The target is an SMI1/KNR4 family protein from Enterobacter.

Target sequence: MKYFLPILHTKRSGILTIDDYYKDLVVNKKILAENFIPFAIDGGGFPYCVGINDGAVCFCDLENQEEIYLEPNFEIFIGKIIPQDKAW

Starting nanobody, numbered sequentially like the target: DVQLVESGGGLVQAGGSLGLSCAASGTSRGFLKVGWYRQAPGKQREMVATSTRTGMTKYADSAKGRFTISRDNAKNTVYLQMNSLKPEDTAVYYCNYVQYVSSNYEEDYWGQGTQVTVSS

Here is the predicted structure of the unmutated complex.
Amino acid sequence: MKYFLPILHTKRSGILTIDDYYKDLVVNKKILAENFIPFAIDGGGFPYCVGINDGAVCFCDLENQEEIYLEPNFEIFIGKIIPQDKAW
Amino acid sequence: DVQLVESGGGLVQAGGSLGLSCAASGTSRGFLKVGWYRQAPGKQREMVATSTRTGMTKYADSAKGRFTISRDNAKNTVYLQMNSLKPEDTAVYYCNYVQYVSSNYEEDYWGQGTQVTVSS
């Protein structure tokens, strides 16, 4: 996973947002079904998504059209990607 | 227990169209992926079309432009619309449903198959 998508643009950022990816993948290209929210991408620009209806987190391989199930909900997913031994 | 009911097979003339359906029952859990596979006599079973839970579709090269997979999540039903049918499309068609059981384990379910015969 390369980075989380921001919610808002700034005038000068150029960084694509959650809404930009949703409009592109769900609304315009119809590659992904409604009610799936891309919230992060990998190094190839492929999205990590959460389903609004089921809460499950997946990775979408847009090159091979495969969905990889990751975690049953976002809280568990986040808990696995934040190292527990990084105390501050 | 998960049960799959396939329908829509039969005999059709070349150039014709046929719609297949496969309804899943016996579970309240959603499916990660659904799809259609086929097996002709003397050949290995091959993927025809798949659709992920997120709506991504994949087609075999032989099906592109002629076949369309769709799904109705409310009815747990997957469809295959087959147009411009050719004799080489003759096969037993199987629906396949993939369901996650836990974060590390998936189960898949297969229908008993429905015969599609395309005459010249």

All structures and effects on binding described here are computed, not measured.

## Step 1: positions 53 and 57

With Arg53→Ile/Thr57→Ile in place, the binder is predicted to engage the target far worse than the starting design does. In CDR2, Arg53 forms salt bridges with target Asp54 and Glu67, hydrogen-bonds to the target's Ala56 backbone and lies against its Phe36, while Thr57 only grazes target Gln65. Isoleucine cannot supply those polar side-chain bonds, but the variant has no reliable modelled pose, and neither mutation is tested alone.

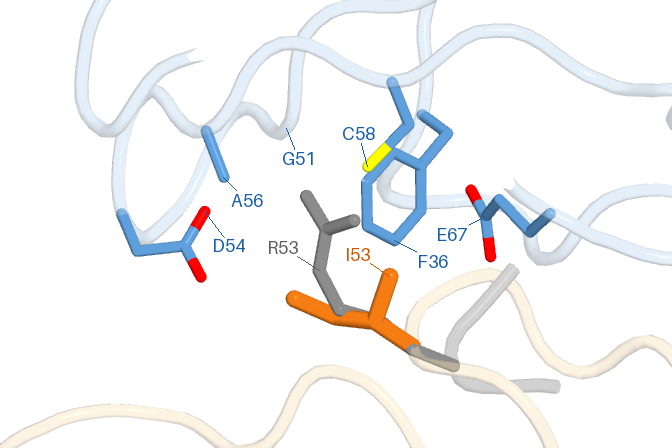
Arg53→Ile, with the old side chain in gray, the new one in orange and target residues, including Phe36, Asp54 and Glu67, in blue. These views use one predicted model apiece and draw its polar contacts as dashes; a bond that most other predictions lack is treated as absent in the text.

## Step 2: positions 53, 56 and 101

Should the binder carry Arg53→Ile/Met56→Leu/Val101→Tyr, its affinity is expected to fall sharply. Met56 in CDR2 stretches across target Leu32, Cys60 and Gln65 to Glu67, whereas Val101 in CDR3 makes no lasting contact. Two well-connected CDR2 side chains change together, and the complex is too uncertain to show what replaces their contacts.

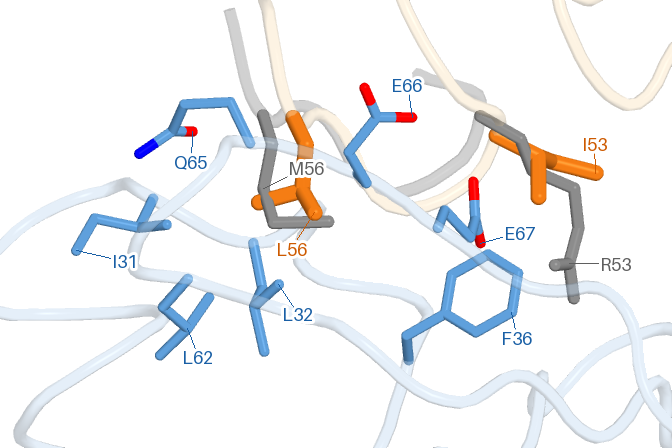
Met56→Leu and Arg53→Ile with target Ile31, Leu32, Phe36 and Glu67.

## Step 3: positions 32, 53 and 56

The predicted affinity of the Leu32→Ile/Arg53→Ile/Met56→Leu variant decreases greatly. The binder's Leu32, in CDR1, rests on target Glu67 and Tyr69; isoleucine keeps the hydrophobicity but branches closer to the backbone. No dependable pose emerges. Arg53→Ile is common to every loss so far, though always accompanied by other mutations.

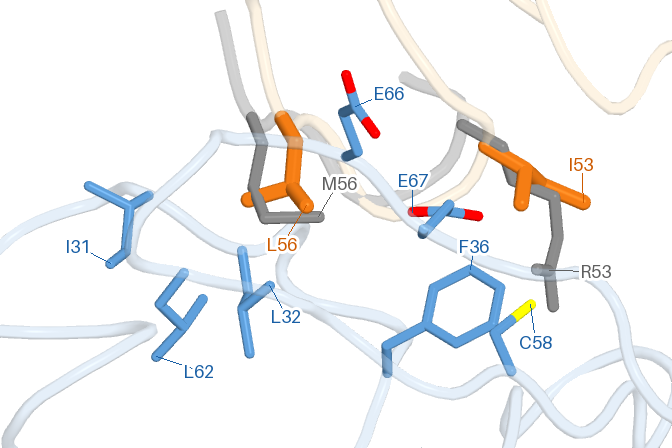
Met56→Leu and Arg53→Ile with target Phe36, Cys58, Leu62 and Glu66.

## Step 4: positions 56 and 103

When Met56→Leu/Ser103→Pro is applied, modelled binding persists essentially unchanged. Leu56 keeps most of methionine's partners, giving up target Glu67 and reaching target Ile31 and Leu62, which suggests that this partly hydrophobic patch accepts either side chain. CDR3 position 103 has no stable contact before or after, and binder Thr52 gains a hydrogen bond to target Glu67. The starting design remains the running best.

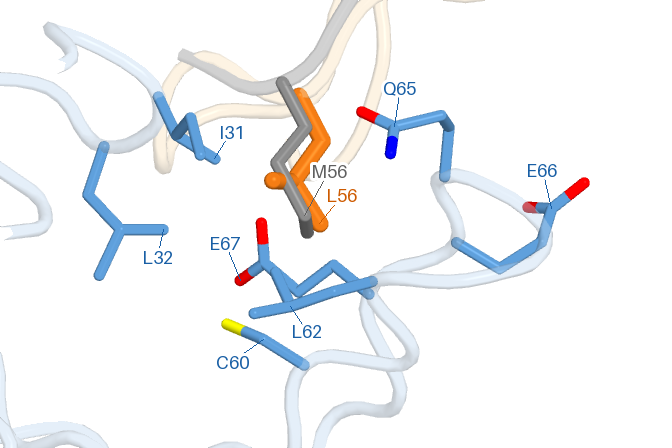
Met56→Leu with target Ile31, Leu32, Cys60 and Leu62.

## Step 5: positions 52 and 103

Binding after Thr52→Gly/Ser103→Pro is predicted to be much weaker. Thr52 sits against target Glu66 and Glu67, and glycine both removes that side chain and frees the CDR2 backbone. Since Pro103 is tolerated in step 4, Gly52 is the likelier cause in this background, although the variant cannot be placed reliably enough to check.

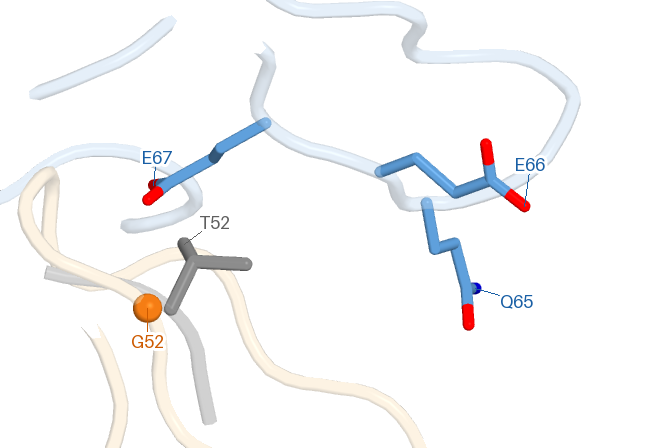
Thr52→Gly with target Gln65, Glu66 and Glu67.

## Step 6: positions 52 and 53

With Thr52→Asn/Arg53→Trp in place, computed engagement is far poorer than for the running best. Both original residues touch target Glu67. Asparagine reshapes position 52, and tryptophan puts a large, rigid, neutral ring system where a flexible cation lay. Poor steric fit is plausible, but there is no trustworthy pose to confirm it.

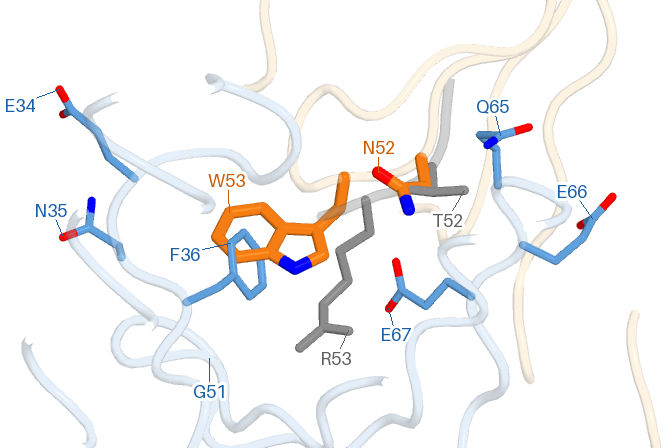
Arg53→Trp and Thr52→Asn, laid onto the earlier design's pose, with target Phe36, Glu66 and Glu67.

## Step 7: positions 53, 55 and 103

Should the binder carry Arg53→Gln/Gly55→His/Ser103→Ala, its predicted affinity drops steeply. Glutamine can hydrogen-bond but lacks the charge to pair with target Asp54 and Glu67. Gly55 in CDR2 just brushes target Ile31 and Ala33, so histidine may crowd them or strain the loop. The bound arrangement is unresolved, leaving both explanations open.

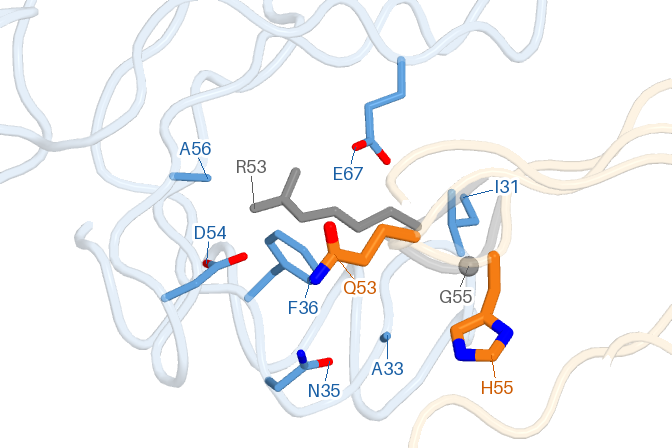
Arg53→Gln and Gly55→His with target Ile31, Ala33, Asp54 and Glu67.

## Step 8: positions 55, 100 and 103

The Gly55→Ser/Tyr100→Phe/Ser103→Arg variant shows a large decrease in computed affinity. Tyr100 in CDR3 leans on target Tyr69, a contact that phenylalanine could in principle keep. Even a small serine might disturb a turn that relies on glycine's backbone freedom, but without a credible pose the loss cannot be assigned to any one mutation.

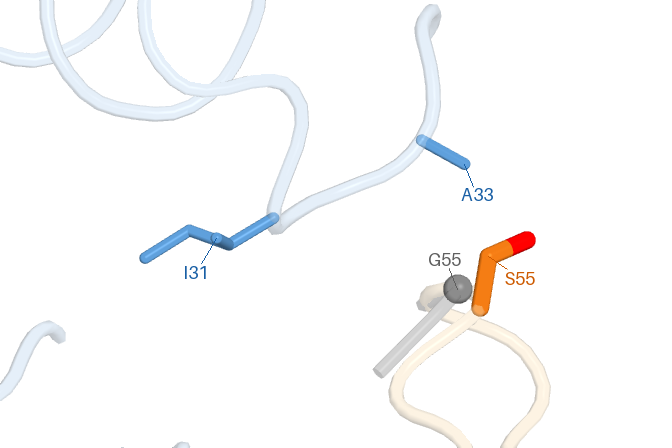
Gly55→Ser with target Ile31 and Ala33.

## Step 9: positions 32, 57 and 103

When Leu32→Tyr/Thr57→Tyr/Ser103→Trp is applied, binding is expected to weaken greatly. Of the original residues, only binder Leu32 makes substantial contact, with target Glu67 and Tyr69. Each CDR receives a bulky aromatic side chain, yet the added surface yields no well-defined complex, and the contacts do not say which ring is poorly tolerated.

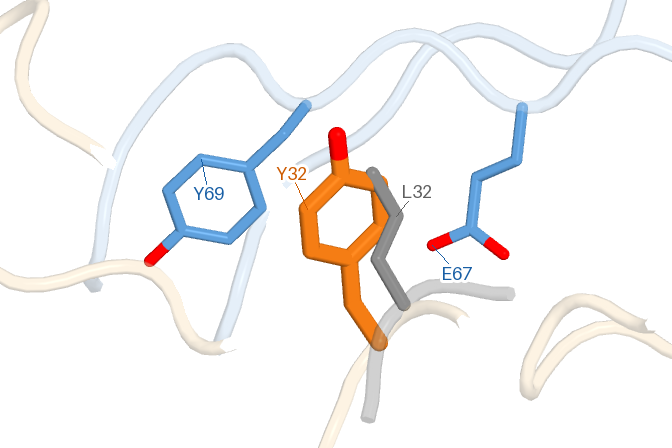
Binder Leu32→Tyr with target Glu67 and Tyr69.

## Step 10: positions 56 and 103

Predicted binding after Met56→Tyr/Ser103→Tyr is far weaker. The patch around target Cys60 accommodates methionine or leucine, and a rigid tyrosine ring may be too large for it. This is only an inference, because the variant's placement is uncertain and position 103 changes too.

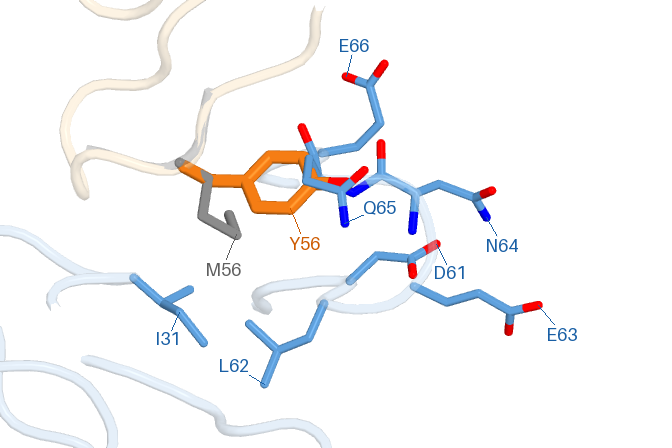
Met56→Tyr, laid onto the earlier design's pose, with target Ile31, Leu62, Gln65 and Glu66.

## Step 11: positions 53 and 100

With Arg53→Leu/Tyr100→Asn in place, the target is predicted to be engaged about as well as by the running best. Leu53 loses the salt bridges but retains the backbone hydrogen bond to target Glu67 and lies against target Phe36 and Tyr69. Asn100 still touches target Tyr69.

Elsewhere, binder Thr52 gains a hydrogen bond to target Glu67, and Thr54 reaches target Cys58. Binder Leu32, Lys33 and Lys58 lose their respective contacts with target Glu67, Glu66 and Gln65. The charge at position 53 thus appears dispensable, perhaps because hydrophobic packing can compensate. Neither mutation is carried forward.

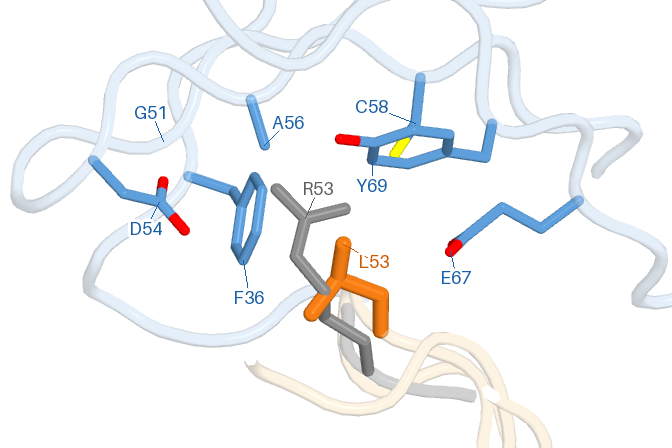
Arg53→Leu with target Phe36, Asp54, Glu67 and Tyr69.

## Step 12: positions 32, 53 and 56

Should the binder carry Leu32→Val/Arg53→Val/Met56→Leu, its modelled affinity falls sharply. The valines shorten the side chains that face target Tyr69 from position 32 and target Phe36 from position 53. They may not reach far enough, although no convincing pose is available to show a gap.

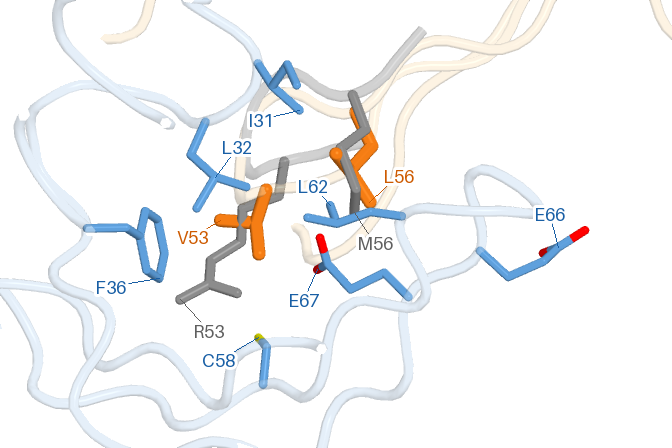
Met56→Leu and Arg53→Val with target Phe36, Cys58, Leu62 and Glu67.

## Step 13: positions 52, 55 and 56

The expected affinity of the Thr52→Asn/Gly55→His/Met56→Arg variant is greatly reduced. These mutations flank binder Thr54, which hydrogen-bonds to target Ala33 and Glu67, and they bring a charge to the site where methionine meets target Leu32 and Cys60. Loop distortion or burial of that charge could be costly, but the complex is too ill-defined to distinguish them.

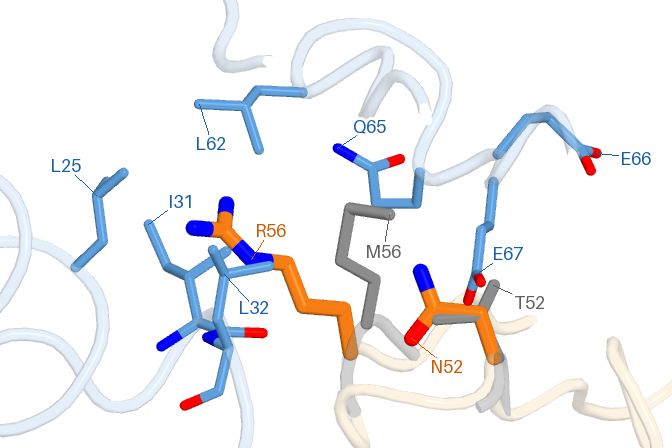
Met56→Arg and Thr52→Asn, laid onto the earlier design's pose, with target Ile31, Leu32, Glu66 and Glu67.

## Step 14: positions 32, 55 and 103

When Leu32→Arg/Gly55→Lys/Ser103→Asn is applied, the interaction is predicted to weaken severely. Arginine replaces the leucine beside target Glu67 and Tyr69, and lysine adds a long side chain near target Ile31 and Ala33. No reliable pose results, so positive charge alone seems insufficient at this acidic site. Every variant replacing Gly55 has fared badly, though none isolates it.

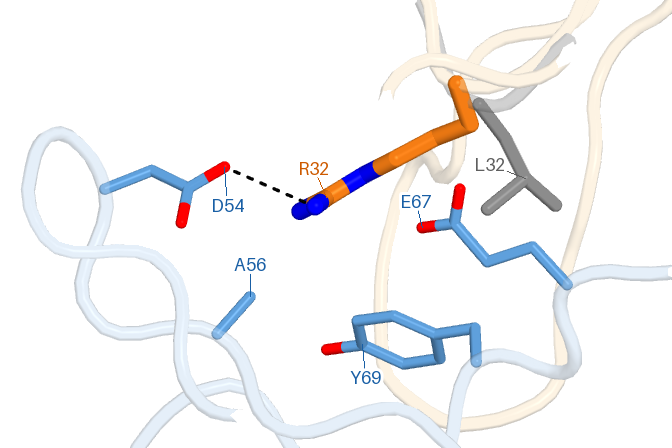
Binder Leu32→Arg with target Asp54, Ala56, Glu67 and Tyr69.

## Step 15: positions 31, 52 and 53

Binding after Phe31→Arg/Thr52→Gly/Arg53→Ile is predicted to be far stronger, and this variant becomes the running best. In CDR1, Phe31 has no persistent contact, whereas Arg31 forms a salt bridge with target Asp54, rests on target Pro72 and hydrogen-bonds to the backbones of both. Ile53 lies against target Phe36 and Cys58 and keeps the backbone hydrogen bond to target Glu67, which Gly52 scarcely touches.

In CDR3, Tyr100 and Ser103 gain hydrogen bonds to target Glu67 and Glu71, respectively. Binder Leu32 and Met56 lose contact with target Glu67, and Lys33 loses its salt bridge to target Glu66.

Gly52 and Ile53 both appear in earlier large losses, so context evidently matters. One reading is that Arg31 takes over the pairing with target Asp54, leaving position 53 to serve the hydrophobic surface. The gain nevertheless belongs to the mutations as a set.

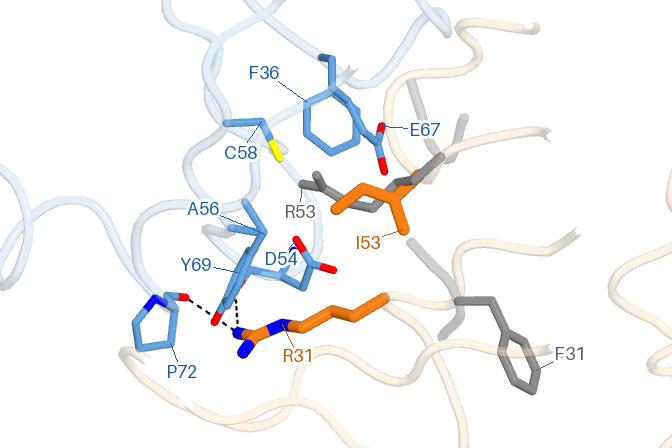
Arg53→Ile and Phe31→Arg with target Phe36, Asp54, Cys58 and Pro72.

## Step 16: positions 53 and 56

With Ile53→Arg/Met56→Leu in place, modelled engagement is far worse than for the new running best. Arg53 touches target Phe36 and Cys58 and regains the salt bridge to target Asp54, but not the one to Glu67. Leu56 trades methionine's contacts with target Ile31 and Leu32 for Leu62 and Glu67. Binder Arg31 adds a hydrogen bond to target Tyr69, while Tyr100 and Ser103 lose their new ones.

As Leu56 is tolerated in step 4, the restored arginine is the likelier cause, possibly because it competes with Arg31 for target Asp54. The pair is not retained.

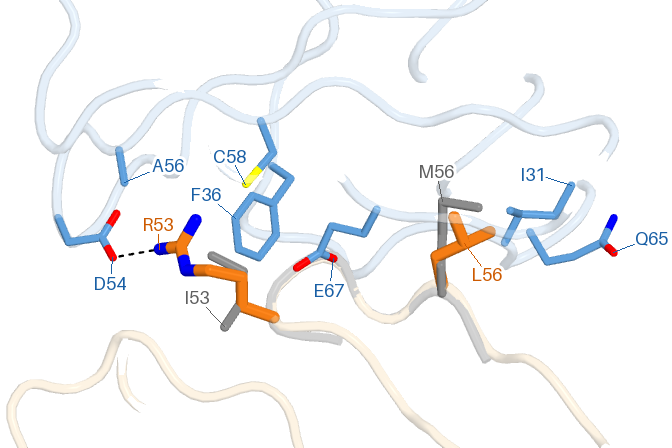
Met56→Leu and Ile53→Arg with target Ile31, Phe36, Asp54 and Glu67.

## Step 17: positions 56 and 103

Should the running best carry Met56→Leu/Ser103→Pro, its predicted affinity rises, and both mutations are carried forward. Leu56 gives up contact with target Ile31 and Leu32, including a backbone hydrogen bond to the former, and settles against target Cys60 and Gln65 to Glu67. Pro103 exchanges serine's hydrogen bond to target Glu71 for packing along target Tyr69, Leu70 and Glu71. Binder Arg31 now touches and hydrogen-bonds to target Tyr69, and Thr54 reaches target Cys49.

The same pair is neutral in step 4, where position 103 has no stable contact. Proline's compact, rigid ring may help only once CDR3 lies against this target strand, although its effect is not separated from that of Leu56.

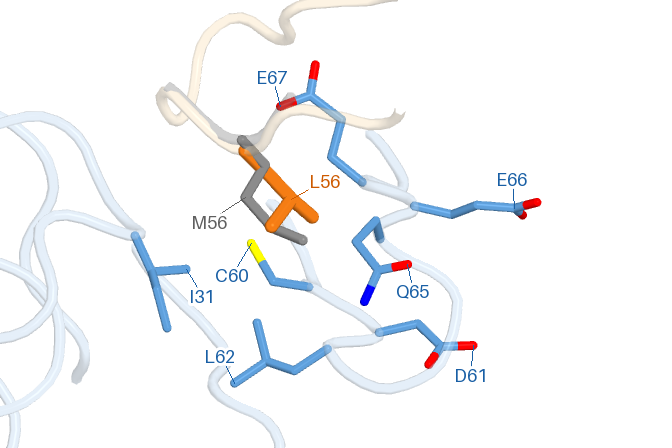
Met56→Leu with target Cys60, Gln65, Glu66 and Glu67.

## Step 18: positions 58 and 100

The computed affinity of the Lys58→Tyr/Tyr100→Trp variant decreases greatly, and the running best stands. In CDR2, Tyr58 keeps contact with target Gln65 and hydrogen-bonds to target Glu67, but forfeits lysine's salt bridge to target Glu66. Trp100 stays on target Tyr69 while losing both packing and a hydrogen bond with target Glu67.

Binder Ile53 shifts from target Phe36 to Tyr69, and Leu56 picks up target Ile31 and Leu32. Binder Arg31 loses its bond to the target's Asp54 backbone and its packing against Pro72. The new contacts apparently do not repay those lost, and either mutation could be responsible.

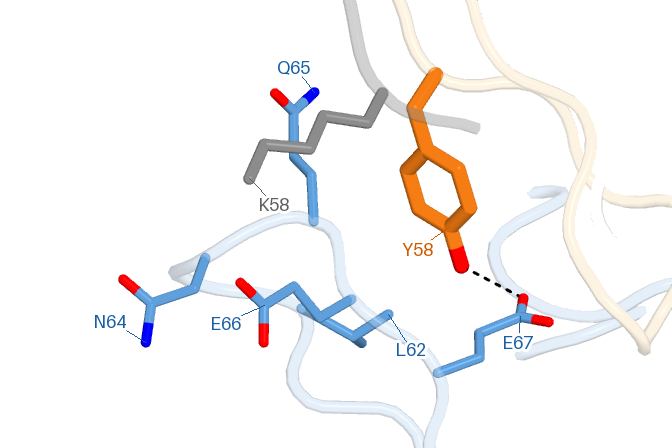
Lys58→Tyr with target Asn64, Gln65, Glu66 and Glu67.

## The resulting design

The best design overall comes from step 17. It carries Phe31→Arg/Thr52→Gly/Arg53→Ile/Met56→Leu/Ser103→Pro and is predicted to bind far better than the starting nanobody, with moderate confidence in the modelled interface.

Final sequence: DVQLVESGGGLVQAGGSLGLSCAASGTSRGRLKVGWYRQAPGKQREMVATSGITGLTKYADSAKGRFTISRDNAKNTVYLQMNSLKPEDTAVYYCNYVQYVSPNYEEDYWGQGTQVTVSS

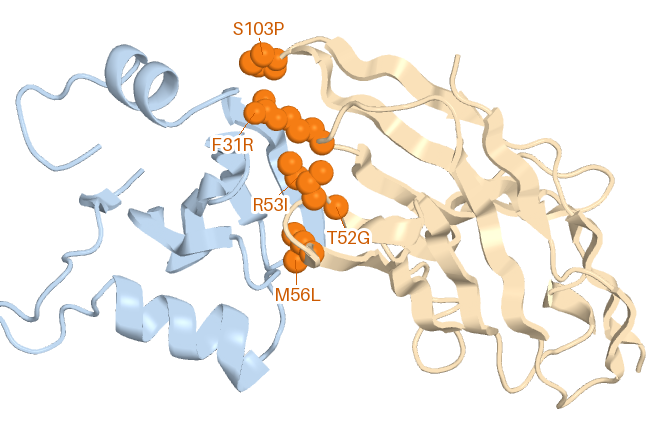
The whole final complex, with the target in pale blue, the binder in pale orange and the side chains that differ from the start as orange spheres.

## What the predictions favor

The predictions favor a binder whose CDR2 covers the hydrophobic surface around target Phe36, Cys58 and Cys60. Binder Thr54 sits at its center, hydrogen-bonding to the target's Ala33 backbone and Glu67. Medium-sized nonpolar side chains suit the neighboring binder positions: isoleucine at 53, when combined with Arg31 and Gly52, and leucine or methionine at 56.

Around this core, polar groups do best with specific partners: binder Arg31 with target Asp54, Lys58 with target Glu66, and Tyr100 with target Glu67. Proline at binder position 103 extends the packing along target Tyr69 to Glu71.

The predictions argue against replacing binder Gly55, placing tyrosine or arginine at 56, restoring Arg53 alongside Arg31, and introducing Tyr58 with Trp100. These cautions all rest on combined mutations, and the same substitution can fare very differently depending on the rest of the binder.